The target is a stress-response A/B barrel domain-containing protein from Actinomycetota. The binder is a nanobody, modelled against a mostly helical site on its surface.

Target sequence: MNTPGSIVHVVMTQWRADAPSEAFAEIKAIIGRFQAEIPGIVSVVEGASVSTEGLESGFEWALVVTFESKAARDGYLDHPTHLPVAALIGKWAERVVVFDLSA

Starting nanobody: AVQLQASGGGFVQPGGSLRLSCAASGFTDDVNFMNWFRQAPGKEREFVSEILVVGDITYYADSVKGRFTISRDNSKNTVYLQMNSLRAEDTATYYCAKEDVNIGTPELRTYWGQGTQVTVSS

Modelled complex:
């Protein structure tokens, strides 16, 4: 259930050709801990594109985190559970886009 | 400016151990990776080990798993490579590197240190 002031945080990546499978495994494992360890997360979804339209423009993977508030989103950005994921994305993404919206 | 000082190399018999150190200065950010690479004469530089400083998450090349351990000082200024069960094929110049990550933009800046020689001979 979304409450007033919910934030949907969307991240999409195109990975470097040399990104190792260990990085993907680590990112997935850490994201699996987000909801348990980071306050104010309503839901977390990550995965590869399953679109049939062919309009991904080279982006391969997405992370969508729904927060109960702007304050929860702000706390997440600096949270120690999140920071390793941000670092791994920063190292291994060729391109990244981030888009936050109110729900 | 970022400066890296690798040390601790030397001569060792097969089966022996060495600990390499990489002291880093000029860092302004905690979100970075520290790496060890090695290069034998006439060969391409190859990845050995990496630590993601935030979270202390480690990675190893298959050829060194179970024998080498990367770690760091709690001050985040020094990274170590403990090399156990050394083999002749571990002979190389070992280089440390620091990779700075820009979380808002996918840009990676890499800084290389001077190498330290490890020689494993019977």
């Amino acid at each position: 259930m979304n409450t007033p002031g919910s934030i949907v945080h969307v991240v999409m990546t195109q990975w470097r050709a040399d990104a190792p499978s260990e990085a993907f495994a680590e990112i997935k494992a850490i994201i699996g801990r987000f909801q348990a360890e980071i306050p104010g997360i309503v839901s977390v979804v990550e995965g590869a594109s399953v679109s049939t339209e062919g309009l991904e423009s080279g982006f391969e993977w997405a992370l969508v985190v729904t927060f109960e508030s702007k304050a929860a989103r702000d706390g997440y950005l600096d949270h120690p559970t999140h920071l390793p994921v941000a670092a791994l994305i920063g190292k291994w993404a060729e391109r990244v886009v981030v888009f936050d919206l109110s729900a | 400016a970022v400066q890296l000082q690798a040390s601790g190399g030397g001569f060792v018999q097969p089966g022996g151990s060495l600990r390499l150190s990489c002291a880093a200065s000029g860092f302004t950010d905690d979100v970075n990776f520290m790496n060890w690479f090695r290069q034998a004469p006439g060969k391409e530089r190859e990845f050995v080990s990496e630590i993601l400083v935030v979270g202390d998450i480690t990675y190893y090349a298959d050829s060194v798993k179970g024998r080498f351990t990367i770690s760091r000082d709690n001050s985040k200024n020094t990274v170590y490579l403990q090399m156990n069960s050394l083999r002749a094929e571990d002979t190389a110049t070992y280089y440390c590197a620091k990779e700075d990550v820009n979380i808002g933009t996918p840009e990676l800046r890499t800084y290389w240190g001077q190498g330290t020689q490890v020689t494993v001979s019977s």

The site centres on target residues Leu83 to Trp92, with Glu22, Glu26 and the strand residue Val96 nearby. Numbering runs sequentially along each chain and follows no antibody scheme. All structures and outcomes here are computed, with no binding measurements behind them. Each mutant makes replacements in the best nanobody so far, called the reference, and is compared with it.

## Mutant 1

Will Tyr59Arg, in CDR2, let the binder engage the target more strongly?

Result: Yes, more strongly, as predicted by the modelling. Tyr59 only grazes target Glu22, Glu26 and Leu88, whereas arginine rests against target Pro20 and Glu22. Its reach and positive charge probably suit this acidic edge, despite the like charge of target Lys91 nearby. This mutant becomes the reference.

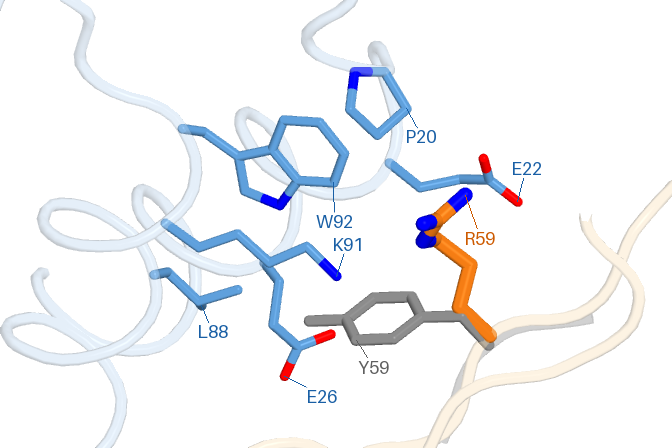
Tyr59Arg near target Pro20, Glu22 and Lys91, with the old side chain gray, the new one orange and target residues blue. Here and below, any dashes link polar atoms that lie close in one sampled model; the description keeps to bonds found in a majority of the models.

## Mutant 2

Does Phe33Asp/Val54Leu/Leu108Tyr help or hurt?

Result: It hurts predicted binding badly. In the reference, Phe33 of CDR1 covers target Ala87, Leu88 and Lys91, Val54 of CDR2 meets target Leu83 and Pro84, and Leu108 of CDR3 leans on target Lys91. The mutant cannot be placed reliably. A charge on that largely nonpolar surface is a plausible cause, but no replacement is isolated.

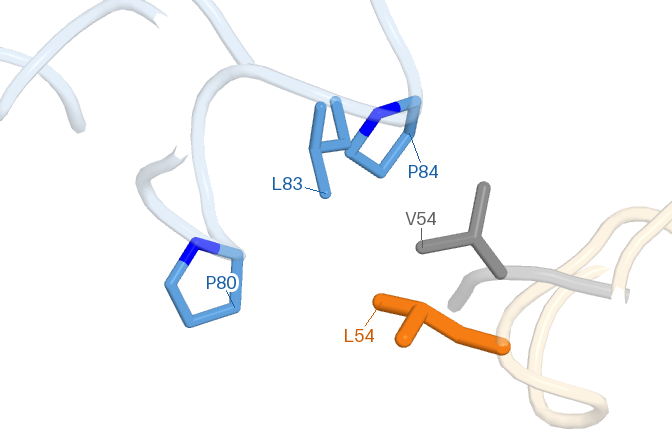
Val54Leu, overlaid on the reference pose, beside target Pro80, Leu83 and Pro84.

## Mutant 3

Is Phe33Leu/Gly55Tyr/Glu99Ile tolerated without loss of affinity?

Result: No, much of the predicted affinity is lost. The binder gives up the Phe33 ring and Glu99's salt bridge to target Lys91, and adds bulk where Gly55 skims target Pro84. No dependable pose emerges to show which change matters.

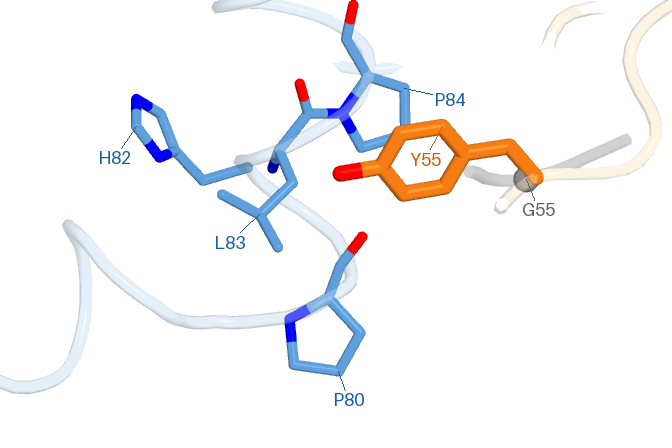
Gly55Tyr, overlaid on the reference pose, near target His82, Leu83 and Pro84.

## Mutant 4

Will Ile103Tyr, in CDR3, strengthen the binder's hold?

Result: No, the modelled hold is about as strong. Isoleucine contacts target Ala86, and tyrosine reaches target Ala87 as well. There seems to be room for a ring but little reward for it, so Ile103 stays.

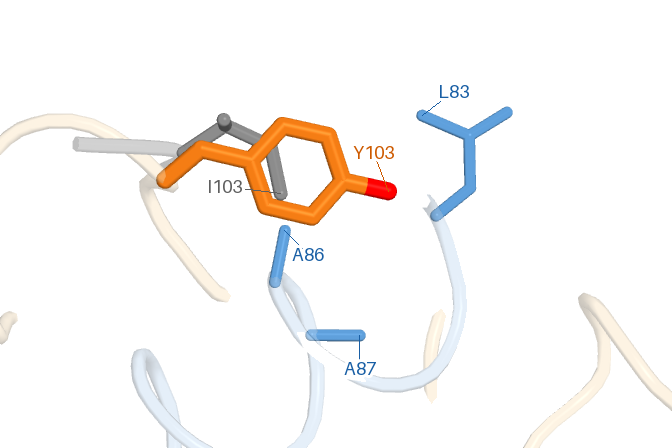
Ile103Tyr beside target Leu83, Ala86 and Ala87.

## Mutant 5

Does Ile103Val/Pro106Phe, both in CDR3, help or hurt?

Result: It helps predicted binding. Valine keeps the contact with target Ala86. Pro106 lies along target Glu94, Arg95 and Val96, while phenylalanine settles among target Ala86, Ile89, Gly90 and Val96. Covering this hydrophobic patch between helix and strand may explain the gain, though the replacements arrive together. Both enter the reference.

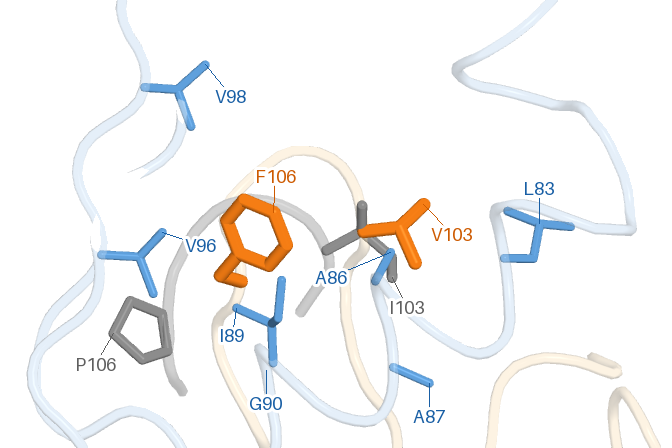
Pro106Phe and Ile103Val with target Ala86, Ile89, Gly90 and Val96.

## Mutant 6

Is Asn32Ser/Asn35Ser/Glu99Met tolerated without loss of affinity?

Result: Yes, and computed affinity even improves. Binder position 32 has no steady contact either way. Ser35 loses asparagine's hydrogen bond to target Lys91, and Met99 loses the salt bridge but still lies against that lysine. Contact with target Gly90 passes from binder Val101 to Leu108. Methionine may suit the lysine's hydrocarbon stem, but the contacts do not clearly explain the gain. All three replacements are carried forward.

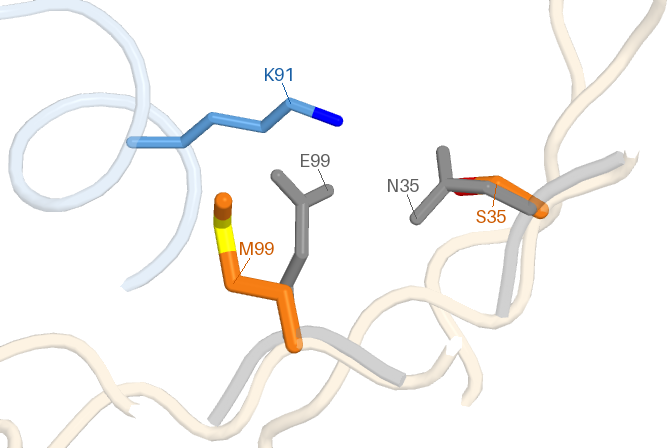
Glu99Met and Asn35Ser around target Lys91.

## Mutant 7

Will Arg59Tyr/Asn102Asp/Leu108Met let the binder engage more strongly?

Result: No, less strongly, by prediction. Tyr59 trades arginine's contacts, now with target Pro20 and Trp92, for glancing ones, and binder Lys65 loses its salt bridge to target Glu22. Met108 keeps target Lys91 but loses Gly90, while binder position 102 makes no lasting contact. The loss fits the earlier advantage of arginine, although the other replacements may contribute.

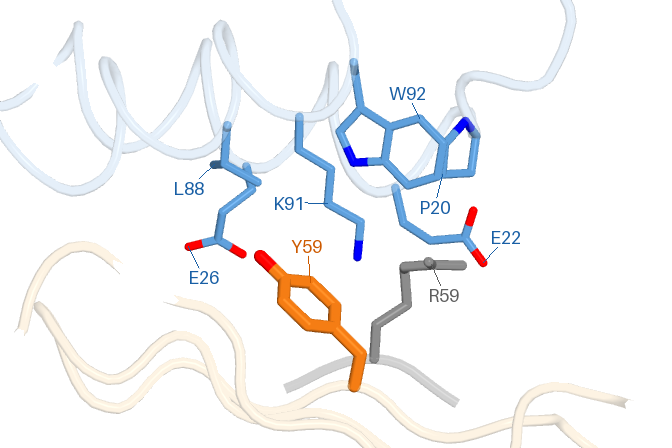
Arg59Tyr among target Pro20, Glu22, Glu26 and Trp92.

## Mutant 8

Does Leu108Met alone help or hurt?

Result: It hurts modelled binding. Both side chains touch target Gly90 and Lys91, so the contacts offer no explanation. Branched leucine may fit more snugly than flexible methionine.

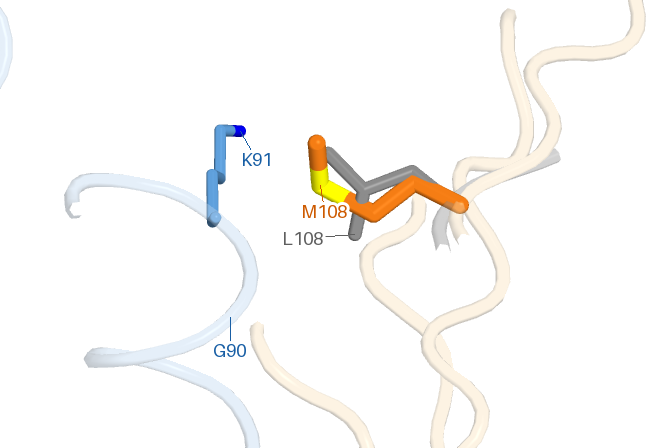
Leu108Met beside target Gly90 and Lys91.

## Mutant 9

Is Phe33Tyr tolerated without loss of affinity?

Result: No, predicted affinity falls. Tyrosine forms hydrogen bonds to the backbone of target Ala87 and Leu88, but loses phenylalanine's packing against Leu88. The new bonds may not repay the cost of taking a hydroxyl out of water.

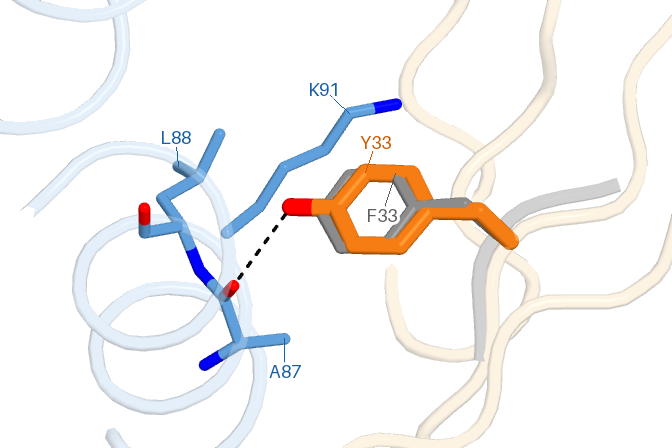
Phe33Tyr with target Ala87, Leu88 and Lys91.

## Mutant 10

Will Val103Ile make the binder hold more strongly?

Result: No, it is expected to hold about as strongly. Valine now touches target Leu83 and Ala86, and isoleucine only Ala86. This indifference suggests that Phe106 supplies the gain in mutant 5. Val103 stays.

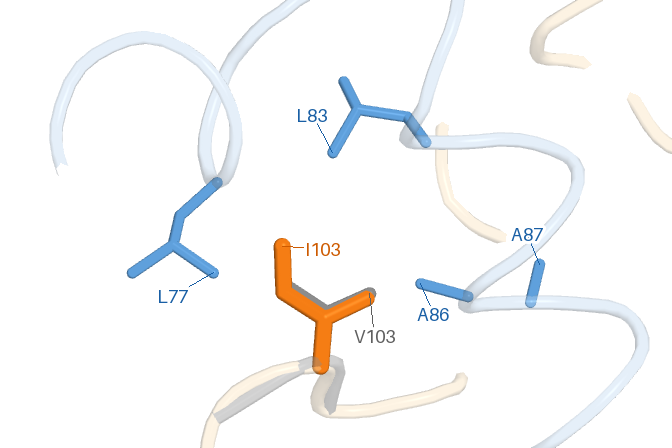
Val103Ile near target Leu83, Ala86 and Ala87.

## Mutant 11

Does Val54Tyr/Phe106Pro help or hurt?

Result: It hurts computed binding severely. Proline touches only target Glu94, vacating the patch that phenylalanine covers. Binder Val103 also loses target Leu83, and binder Leu108 loses target Gly90. Tyr54 keeps valine's partners and adds target Pro80, so the missing Phe106 ring is the likelier cause, though it is not tested alone.

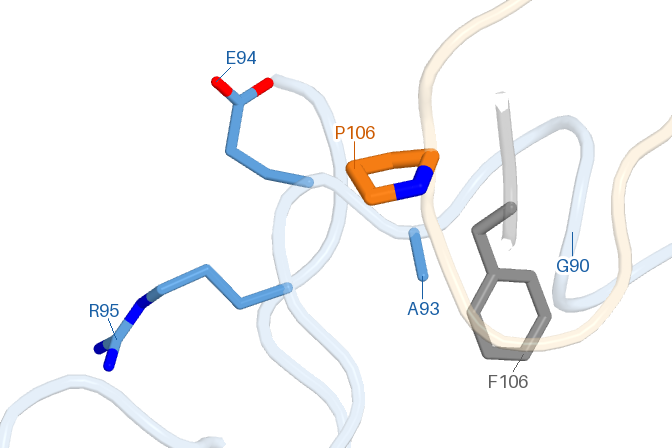
Phe106Pro near target Gly90, Glu94 and Arg95, with the reference overlaid on the mutant's pose.

## Mutant 12

Is Gly55Tyr/Met99Asp tolerated without loss of affinity?

Result: Yes, with predicted affinity about unchanged. Asp99 forms a salt bridge with target Lys91, Tyr55 rests on target Pro84, and binder Val101 gains target Gly90 and Lys91. Meanwhile binder Leu52 leaves target Ala87, and binder Val54 leaves target Leu83 and Pro84. Gains and losses may cancel, and the reference stands.

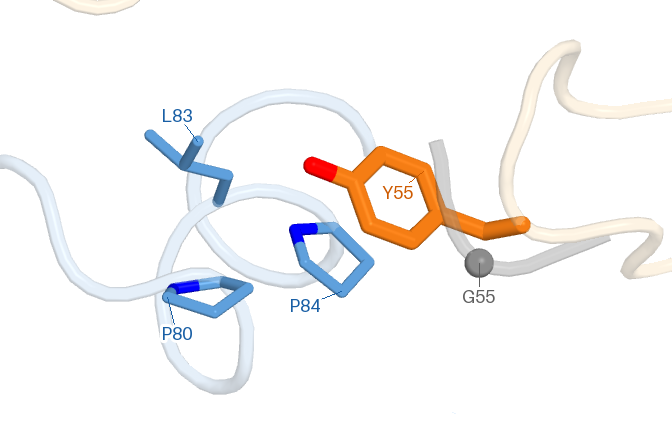
Gly55Tyr beside target Pro80, Leu83 and Pro84.

## Mutant 13

Will Val31Asn/Glu50Asp let the binder engage more strongly?

Result: No, far less strongly in the prediction. Binder position 31 is marginal before and after, and Asp50 retains the salt bridge to target Lys91. Binder Val103 loses target Leu83 as Val101 gains target Gly90. The shorter acid may strain the bridge, but these contacts hardly explain so large a drop.

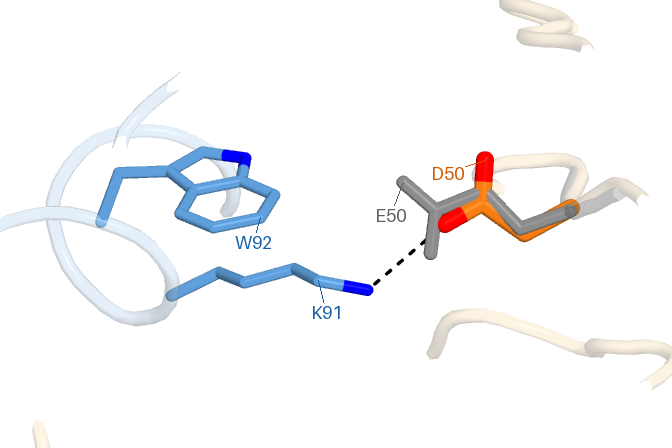
Glu50Asp with target Lys91 and Trp92.

## Mutant 14

Does Gly55Ser, in CDR2, help or hurt?

Result: It hurts predicted binding. Serine sits more fully against target Pro84, but binder Val54 and Val103 both lose target Leu83. A side chain here may nudge its neighbours off the helix, as may also happen in mutant 12, where other gains could compensate.

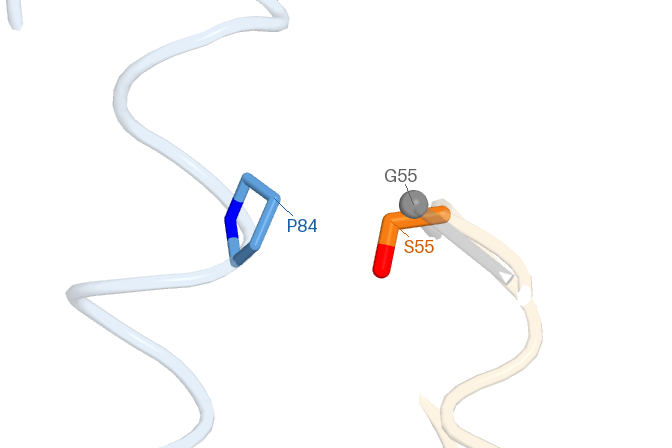
Gly55Ser beside target Pro84.

## Mutant 15

Is Asp56Gly tolerated without loss of affinity?

Result: No, modelled affinity drops. Neither residue has a steady target partner, though binder Val103 loses target Leu83 and Val101 gains target Gly90. The effect is presumably indirect, perhaps because a second consecutive glycine loosens CDR2.

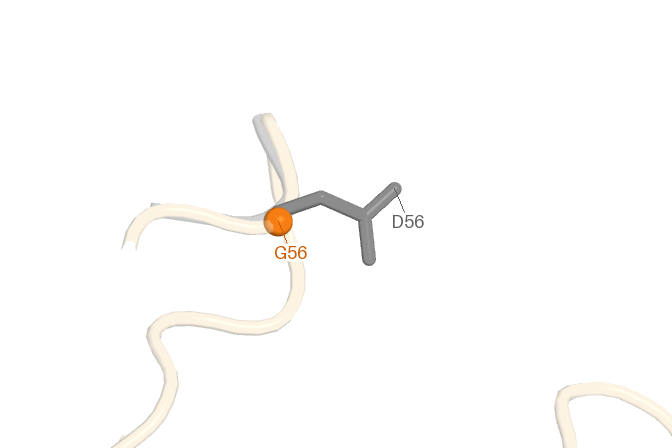
Asp56Gly, with no target residue close enough to draw.

## Mutant 16

Will Phe33Tyr/Leu52Ile/Phe106Thr strengthen the binder's hold?

Result: No, the predicted hold is far weaker. In the reference, these positions cover much of the target helix, with Leu52 on target Pro84 and Ala87. The mutant has no trustworthy pose. Earlier results cast suspicion on losing both phenylalanines, while the part played by Ile52 is unknown.

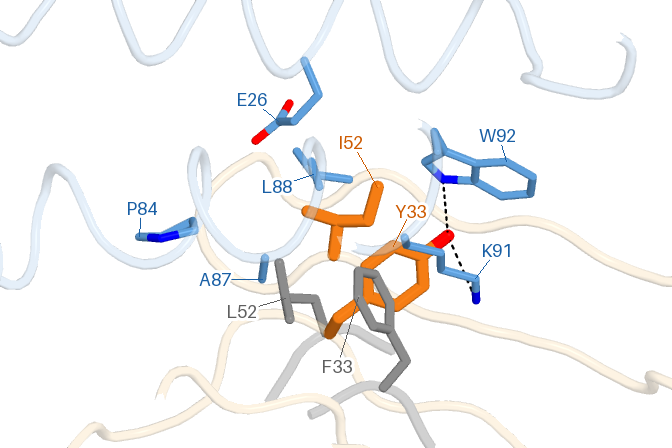
Phe33Tyr and Leu52Ile near target Pro84, Ala87, Leu88 and Lys91.

## Mutant 17

Does Phe33Asp/Glu50Gln/Leu108Ser help or hurt?

Result: It greatly hurts computed binding. The original side chains all meet target Lys91, and without them the nanobody adopts a different pose. Asp33 lands near the like charge of target Glu26, Gln50 merely brushes target Pro84, and Ser108 skims target Ala29 and Arg33. Together, the replaced residues probably anchor the binder around the lysine.

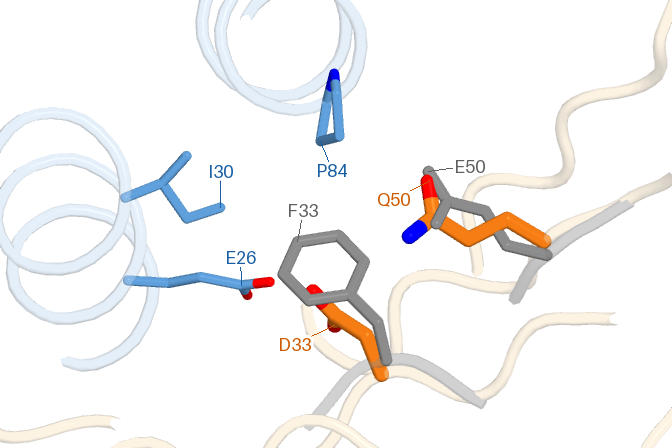
Phe33Asp and Glu50Gln near target Glu26, Ile30 and Pro84, with the reference overlaid on the mutant's pose.

## What does this target want from a binder?

The best design is mutant 6, carrying Asn32Ser/Asn35Ser/Tyr59Arg/Glu99Met/Ile103Val/Pro106Phe. Its interface is confidently modelled, and it is predicted to bind far better than the start.

Final nanobody: AVQLQASGGGFVQPGGSLRLSCAASGFTDDVSFMSWFRQAPGKEREFVSEILVVGDITRYADSVKGRFTISRDNSKNTVYLQMNSLRAEDTATYYCAKMDVNVGTFELRTYWGQGTQVTVSS

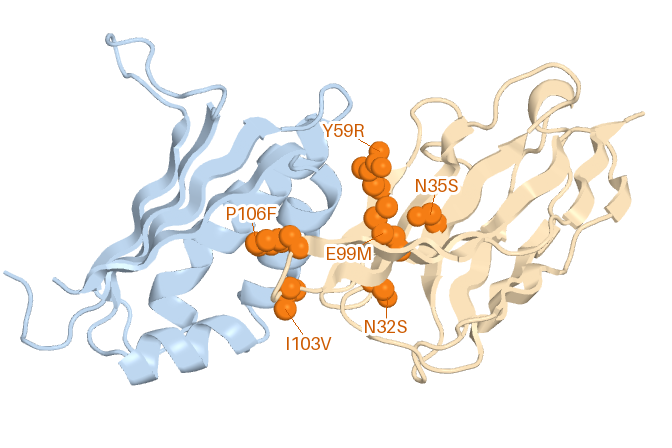
The final complex, with the target pale blue, the binder pale orange and side chains that differ from the start as orange spheres.

The predictions favor hydrophobic cover along the target helix: binder Phe33 over target Ala87 and Leu88, binder Leu52 and Val54 around target Pro84, and binder Phe106 on the patch by target Ile89 and Val96. They favor surrounding target Lys91 with binder Glu50 for its charge and Phe33 and Leu108 for packing. At the acidic edge by target Glu22, binder Arg59 is preferred to tyrosine, and framework Lys65 supplies a salt bridge.

Binder position 103 accepts valine, isoleucine or tyrosine, and position 99 need not form a salt bridge. The predictions disfavor tyrosine at binder position 33, methionine at 108, serine at 55 and glycine at 56. Every combination that removes Phe33, Glu50 or Phe106 fares far worse, so these are the side chains the predictions most favor keeping.